Biochemist: Which surface does this minibinder cover on probable glutathione peroxidase 3, mitochondrial, from Arabidopsis thaliana?

The target sequence is: TSKIKKFILFLGVAFVFYLYRYPSSPSTVEQSSTSIYNISVKDIEGKDVSLSKFTGKVLLIVNVASKCGLTHGNYKEMNILYAKYKTQGFEILAFPCNQFGSQEPGSNMEIKETVCNIFKAEFPIFDKIEVNGKNTCPLYNFLKEQKGGLFGDAIKWNFAKFLVDRQGNVVDRYAPTTSPLEIEKDIVKLLASA

The starting binder, 79 residues long, is: SEYEEERDVPFLQKVEYFMEQNPDEVEELFELYDAAVEEGEGLEEFIEKLEEVGEMFMKLFDSKEEMKLFLKFVAKQLQ

This is the structural model for those sequences.
């Protein structure tokens, strides 16, 4: 409506001033810290899993929730991507997280039942984690350190996505509103890289 | 061109999401705008609030490239 159109215009002005004041600056690359393959997570049964298990695969790492408006579309499209690319070395690692709107409240077993029986996911679902705050799991501390947002590294909502190449480098980060199929060309590009 | 217009839906969703999550900040911004336009005073306060709200909204973007695409979306709203 008129109010939202005016607000969009305000945002455009802010973006123009910001981009004018802060032109692209090359960032100093620091490289030599830990590898994603040195990180362990817990699977949905609570067992330790080293991410080195996924060496050589292109990884899409997603914080998920069962009761979000984005849930159905995201699982549907992740299933499409997984079916198309699993045999080419693509893996999806899904991590339940209850920090956004309390939209993943159930136990691991309830989450597993829902994901398997309702959303029909065949990719791995892991132990419920925190992605922001004092108790952020080590994987998400690493991911955020490698690919922060423009004004900070905090995860913004359910279904934020990180893309990892075959060498374990975090190459991209996508907002919750970026659907899985919108990432497909980036996945294909990484799969083609030996 | 019809394929590219589907990208505008995610941008509108970001705007709506932000307004729903930050109603007090959005309302204050409009109040300062109205005061500046109607009274000719308080422009500096409006600009400061606009920068603050803009920075908050920019946290929903992960790259400057995405921000530039948002500006194209804004331009479409102007015709």
């Amino acid at each position: 409506t008129s109010k939202i159109k005016k607000f969009i215009l305000f945002l455009g002005v802010a973006f123009v001033f910001y981009l004018y004041r802060y032109p692209s600056s090359p960032s100093t690359v620091e490289q030599s810290s830990t590898s994603i393959y040195n990180i362990s997570v817990k699977d949905i049964e609570g067992k330790d899993v080293s991410l080195s298990k996924f060496t050589g695969k292109v990884l899409l790492i997603v914080n998920v929730a069962s009761k979000c408006g984005l849930t159905h579309g995201n699982y549907k499209e992740m299933n499409i991507l997984y079916a198309k690319y699993k045999t080419q070395g693509f893996e999806i690692l899904a991590f339940p997280c209850n920090q956004f709107g309390s939209q993943e409240p159930g136990s691991n077993m309830e989450i597993k039942e829902t994901v398997c029986n309702i959303f029909k996911a065949e990719f791995p679902i892991f132990d419920k984690i925190e992605v922001n705050g004092k108790n952020t799991c080590p994987l998400y501390n690493f991911l955020k350190e490698q690919k922060g947002g423009l004004f900070g590294d905090a995860i913004k909502w359910n279904f934020a996505k990180f893309l990892v190449d075959r060498q374990g480098n975090v190459v991209d980060r996508y907002a919750p509103t970026t659907s899985p199929l919108e990432i497909e060309k980036d996945i294909v590009k990484l799969l083609a890289s030996a | 061109s019809e394929y590219e217009e589907e990208r505008d839906v995610p941008f509108l969703q970001k705007v709506e999401y932000f307004m729903e999550q930050n109603p007090d900040e959005v309302e204050e911004l409009f109040e300062l705008y109205d005061a500046a336009v109607e009274e000719g005073e308080g422009l500096e306060e409006f600009i400061e609030k606009l920068e603050e709200v803009g920075e908050m909204f920019m946290k929903l973007f992960d790259s400057k490239e995405e921000m530039k695409l948002f500006l194209k979306f804004v331009a479409k709203q102007l015709q």

Structural biologist: It covers the largely hydrophobic helix at the target's N-terminus. The binder's four helices cradle target I4, F7, I8, F10, L11 and F15, with polar contacts at either end. All structures and outcomes here are predicted, and none comes from a measurement.

Biochemist: Call the best design so far the template. How does the mutant L12I+F57Y+K59Y compare with it?

Structural biologist: It underperforms in silico. Binder F57 rests against target L11 and F15, where an added hydroxyl may be unwelcome, while L12 only grazes the target and K59 has no lasting contact. The mutant cannot be placed reliably, so the cause is uncertain.

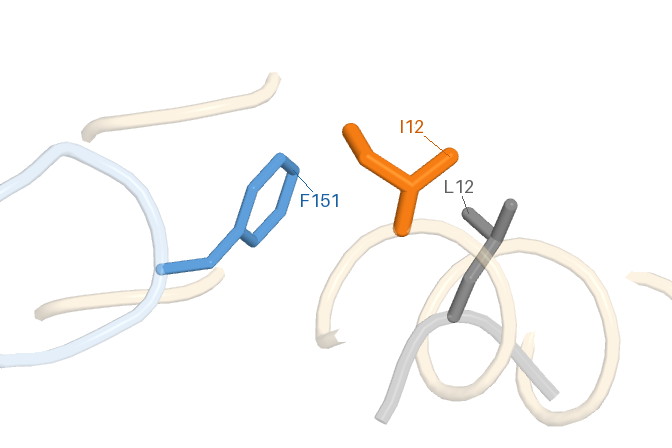
L12I near target F151, with the old binder overlaid on the new pose, the old side chain gray, the new one orange and the target blue. Each close-up shows one of several predicted models, with close polar atoms joined by dashes; the text goes by what most predictions agree on, which may be fewer bonds.

Biochemist: What about V15I+Y33W+E51D?

Structural biologist: Predicted binding is reduced. Binder V15 sits among target I4, F7 and I8, and binder Y33 meets target K6 and F10; E51 has no regular partner. Larger side chains may crowd the target helix, though no dependable pose shows this.

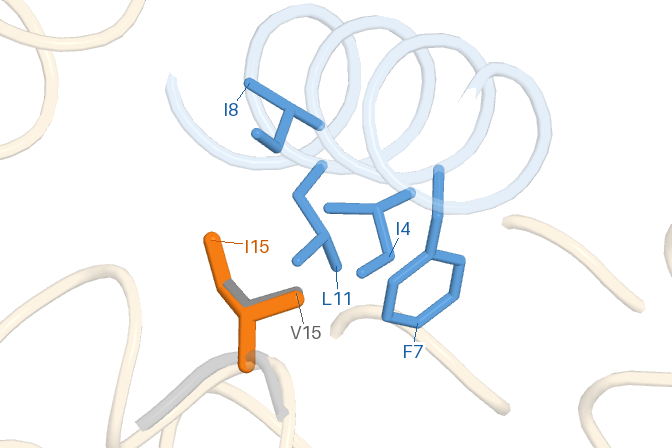
V15I with target I4, F7, I8 and L11, the old binder overlaid on the new pose.

Biochemist: And M58W+M67I?

Structural biologist: That is a predicted loss. These methionines, in binder helices 3 and 4, both touch target F15 and Y18. The new contacts are unresolved, but a bulky indole and a branched isoleucine may fit those rings less easily than flexible chains.

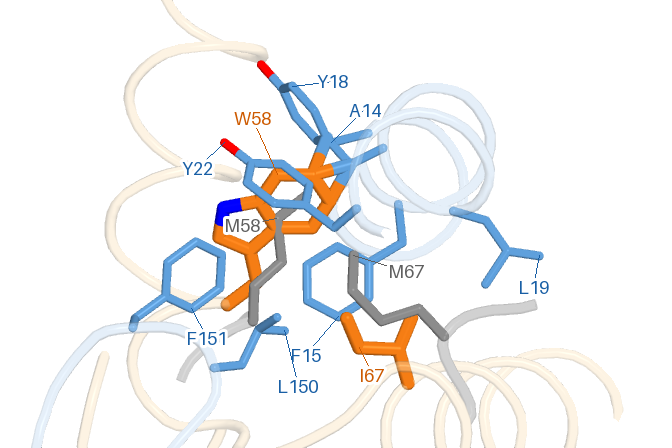
M58W+M67I with target A14, F15, Y18 and F151.

Biochemist: How does V15Y+E27Q fare?

Structural biologist: It is predicted to be damaging, and its placement is unclear. Tyrosine may be too large for valine's niche by target I4, F7 and I8. In binder helix 2, neutral glutamine cannot keep the salt bridge from E27 to target K3.

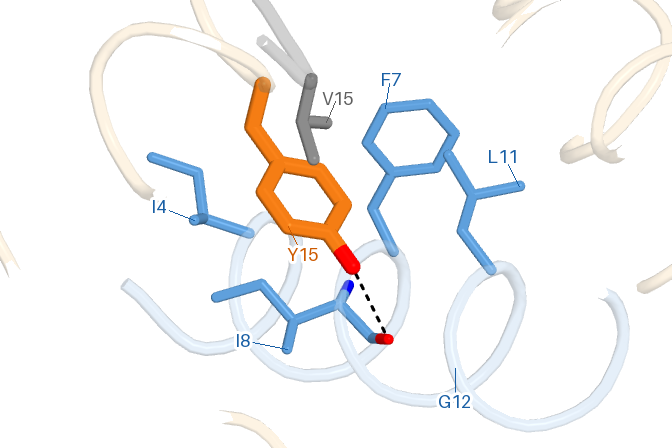
V15Y with target I4, F7, I8, L11 and G12.

Biochemist: What happens with L12E+M58A+K64R?

Structural biologist: It outperforms the template in silico and takes its place. Binder K64 hydrogen-bonds to the backbone of target Y22 and P23; arginine bonds to that of L19 and Y22 and lies along P23 and S24. Binder A58 keeps target F15 but trades A14 and Y18 for F151, while E12 makes no persistent contact.

The pose also shifts, and binder Y3 and E6 gain hydrogen bonds to the backbone of target S179 and G73, respectively. A smaller residue 58 may let the binder settle against the enzyme's body, although no replacement is tested alone.

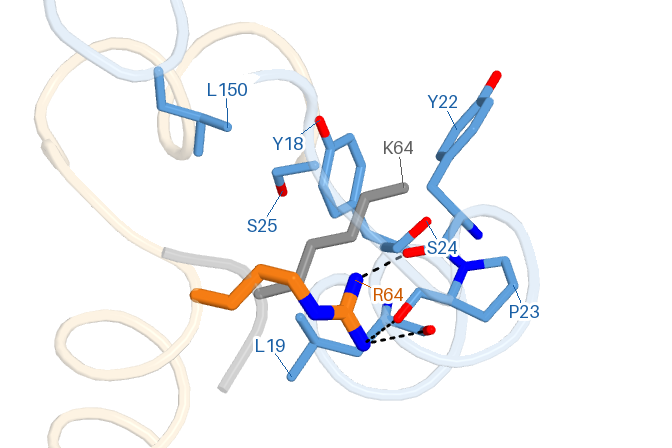
K64R with target L19, Y22, P23 and S24.

Biochemist: On that template, what does E6H+R64L+E66W do?

Structural biologist: The predicted loss is large, with no trustworthy pose. All three original residues make hydrogen bonds: binder E6 to target G73, R64 to target L19 and Y22, and E66 to target T177. Leucine's side chain can make none, and the two rings may be poor substitutes for glutamate.

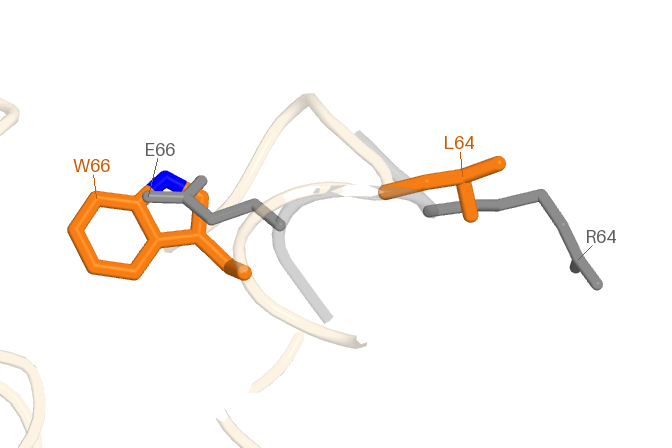
R64L+E66W, with the old binder overlaid on the new pose and no target residue near enough to draw.

Biochemist: And V15M+F30L+A58M?

Structural biologist: This mutant underperforms in silico, and its contacts cannot be assigned. Binder F30 spans target K3, K6, F7 and F10, which leucine may cover less well. The methionines add bulk beside target I8 and L11 and beside F15 and F151, possibly obstructing the shifted pose.

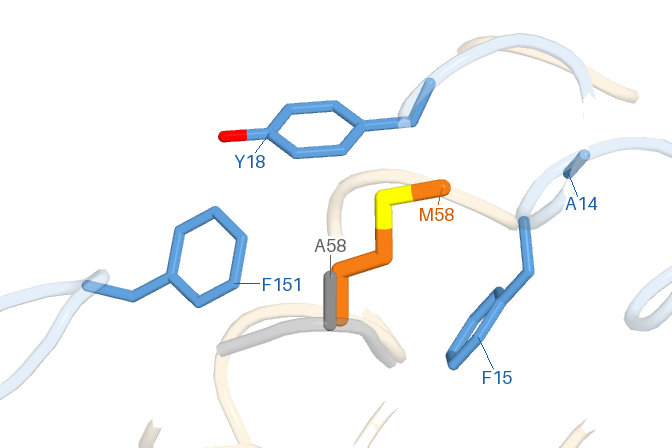
A58M with target A14, F15, Y18 and F151.

Biochemist: What is the result for Q13F+L29I+F30W?

Structural biologist: Predicted binding is reduced. Phenylalanine cannot reproduce the hydrogen bond from binder Q13 to target Q103. Binder L29 and F30 both lean on target F7 and F10, and reshaping them may spoil that fit, but the mutant's geometry is too uncertain to tell.

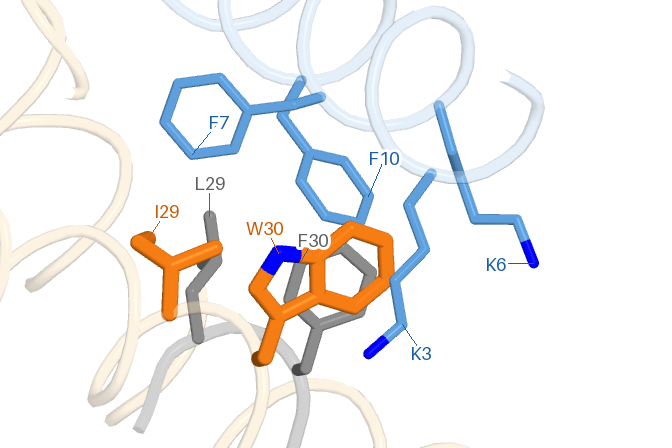
L29I+F30W with target K3, K6, F7 and F10.

Biochemist: How about V9K+P10M+V15A?

Structural biologist: It brings a large predicted gain and becomes the template. In binder helix 1, P10 touches target L70, whereas methionine also reaches C68 and W157. Binder residue 9 stays against target G69, and A15 keeps target I8 while releasing L11. Binder Y3 now hydrogen-bonds to target N74 instead of S179. Wider hydrophobic contact and removal of a helix-straining proline are plausible causes, but the replacements share the credit.

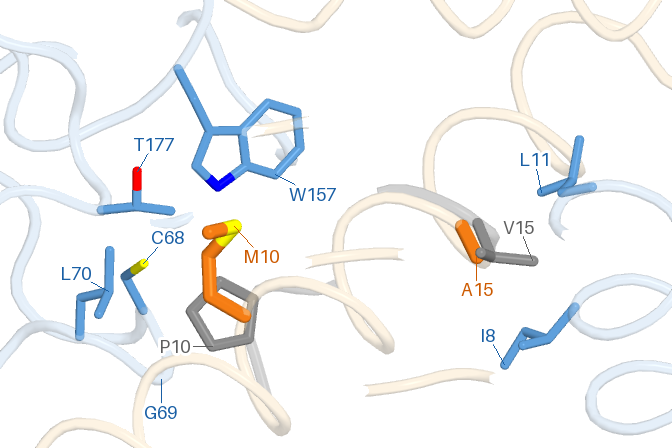
P10M+V15A with target I8, L11, C68, L70 and W157.

Biochemist: What does S63Y+V74N give?

Structural biologist: Probably a predicted loss. Binder S63, in a loop, skims target L150, while tyrosine meets A175 and bonds to the backbone of R173. Binder N74 retains valine's contacts with target L9 and G12 and adds a hydrogen bond to the I8 backbone. However, binder E51 loses target F17 and a salt bridge to R21. That, or the cost of burying an amide, may outweigh the new bonds.

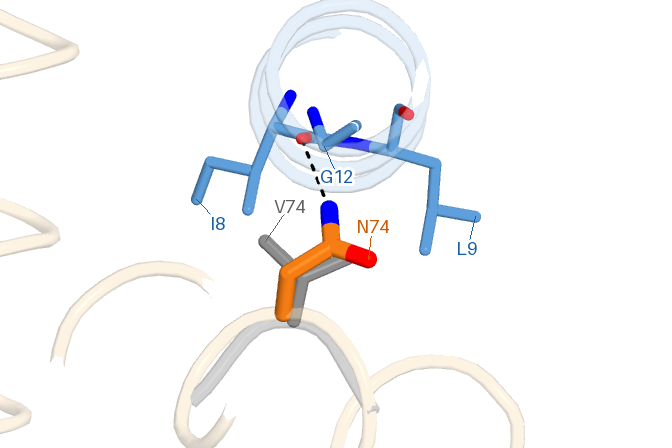
V74N with target I8, L9 and G12.

Biochemist: And K14M+E55K+R64K?

Structural biologist: The combination is predicted to be damaging. Binder residue 14 touches target W157 either way, but E55K removes a hydrogen bond to target Y22. Binder R64 here bonds to the backbone of target L19, Y22 and P23, and lysine keeps only the bond to P23. Arginine's broad guanidinium group may suit that run of carbonyls better.

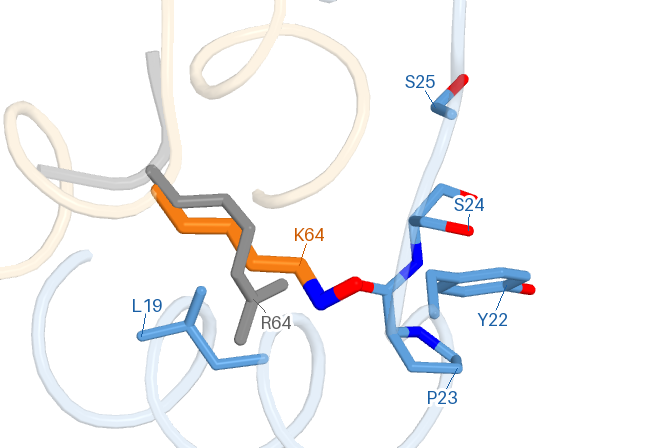
R64K with target L19, Y22, P23 and S24.

Biochemist: Where does K9V+V74A land?

Structural biologist: Predicted binding is improved, so both replacements enter the template. Binder residue 9 still touches target G69, while residue 74 moves from target L9 and G12 to I8. Binder Q77 also gains target I8, and binder D62 forms a salt bridge with target K156. Alanine may let helix 4 sit closer, though its effect cannot be separated from that of K9V.

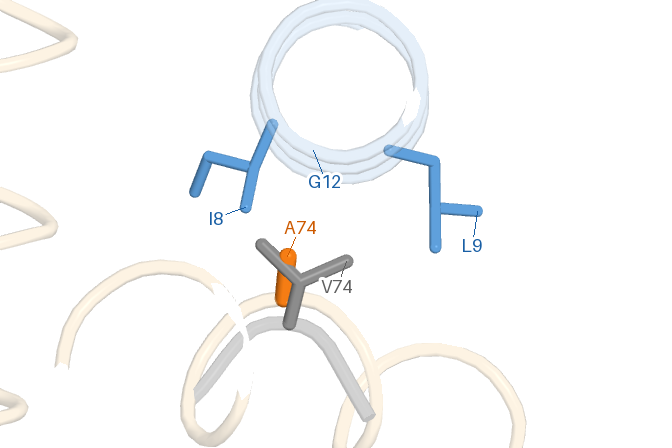
V74A with target I8, L9 and G12.

Biochemist: What about Y33I+E66S?

Structural biologist: It underperforms in silico. Binder I33 still meets target F10, and S66 still touches target T177, but without glutamate's hydrogen bond, perhaps because serine is too short. Binder Y3 also loses its close fit against target N74, T177 and P180.

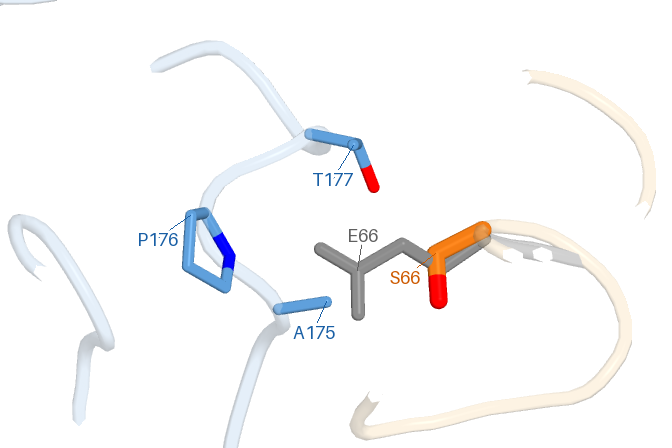
E66S with target A175, P176 and T177.

Biochemist: How does V9S+D62V do?

Structural biologist: Predicted binding is sharply reduced. At binder loop position 62, valine preserves the main-chain hydrogen bond with target L150 and contact with K156 and A175, but forfeits the salt bridges to K156 and R173. The missing charge is a likely cause, although binder S9 only brushes target G69 and binder E66 loses its bond to target T177.

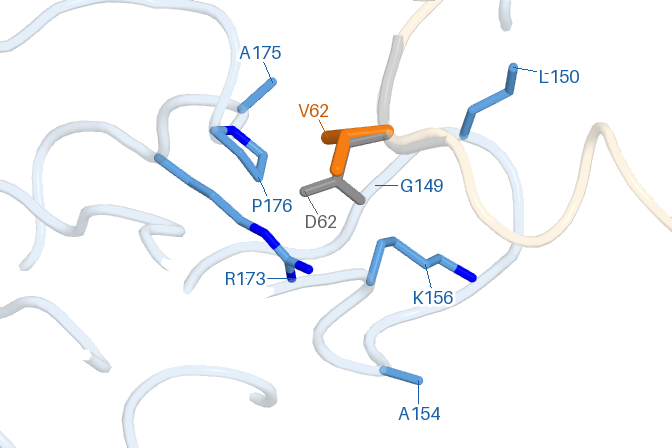
D62V with target L150, K156, R173 and A175.

Biochemist: And D62V+F70M?

Structural biologist: Here too the predicted loss is large. Binder M70 touches target L11 and F15 as phenylalanine does, while the same salt bridges vanish. D62V never appears alone, but two heavy losses with different partners suggest that this basic patch needs a carboxylate.

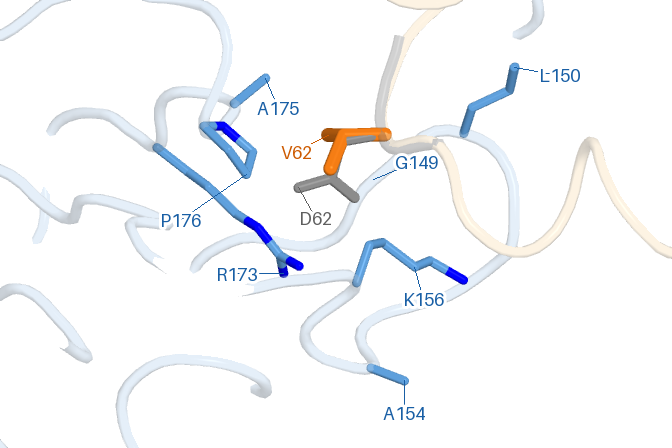
D62V beside target G149, L150, K156 and R173.

Biochemist: What comes of A58N+Q77W?

Structural biologist: It is predicted to be damaging. Binder W77 keeps glutamine's contacts with target K5, I8 and L9, finding no new partner. Binder N58 retains target F15 and F151 but loses Y18, and binder Y3 loosens from target N74, T177 and P180. Asparagine may be too large or polar for that aromatic cluster.

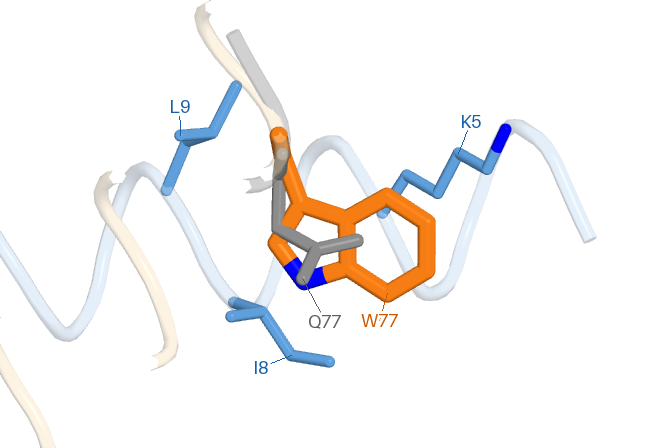
Q77W with target K5, I8 and L9.

Biochemist: Which design is best overall?

Structural biologist: The template carrying P10M+L12E+V15A+M58A+K64R+V74A, with position 9 back at valine. It far outperforms the start in silico, and its interface is confidently predicted.

Its sequence is: SEYEEERDVMFEQKAEYFMEQNPDEVEELFELYDAAVEEGEGLEEFIEKLEEVGEMFAKLFDSREEMKLFLKFAAKQLQ

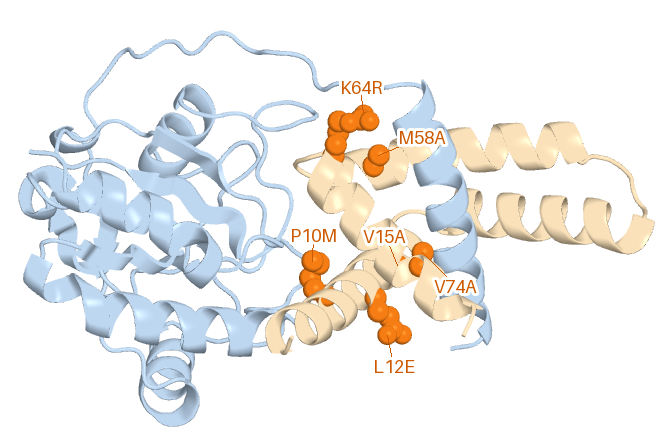
The final complex, with the target pale blue, the binder pale orange and side chains that differ from the start as orange spheres.

Biochemist: So what does this target want from a binder?

Structural biologist: The predictions favor a hydrophobic cradle for its N-terminal helix, plus contacts with the enzyme's body. Binder L29 and F30 cover target F7 and F10, while binder F57 and F70 cover target L11 and F15. Alanine is favored at binder positions 15, 58 and 74, and methionine at 10, facing target C68, L70 and W157.

Around that core, they favor binder D62 against target K156 and R173, binder R64 along the backbone of target L19, Y22 and P23, and hydrogen bonds from binder Y3, E6, Q13 and E66. Because the replacements come in groups, each preference is an inference. The predictions argue against adding bulk at binder positions 15 and 58, shortening the polar side chains at 64 and 66 and, especially, removing the negative charge at 62.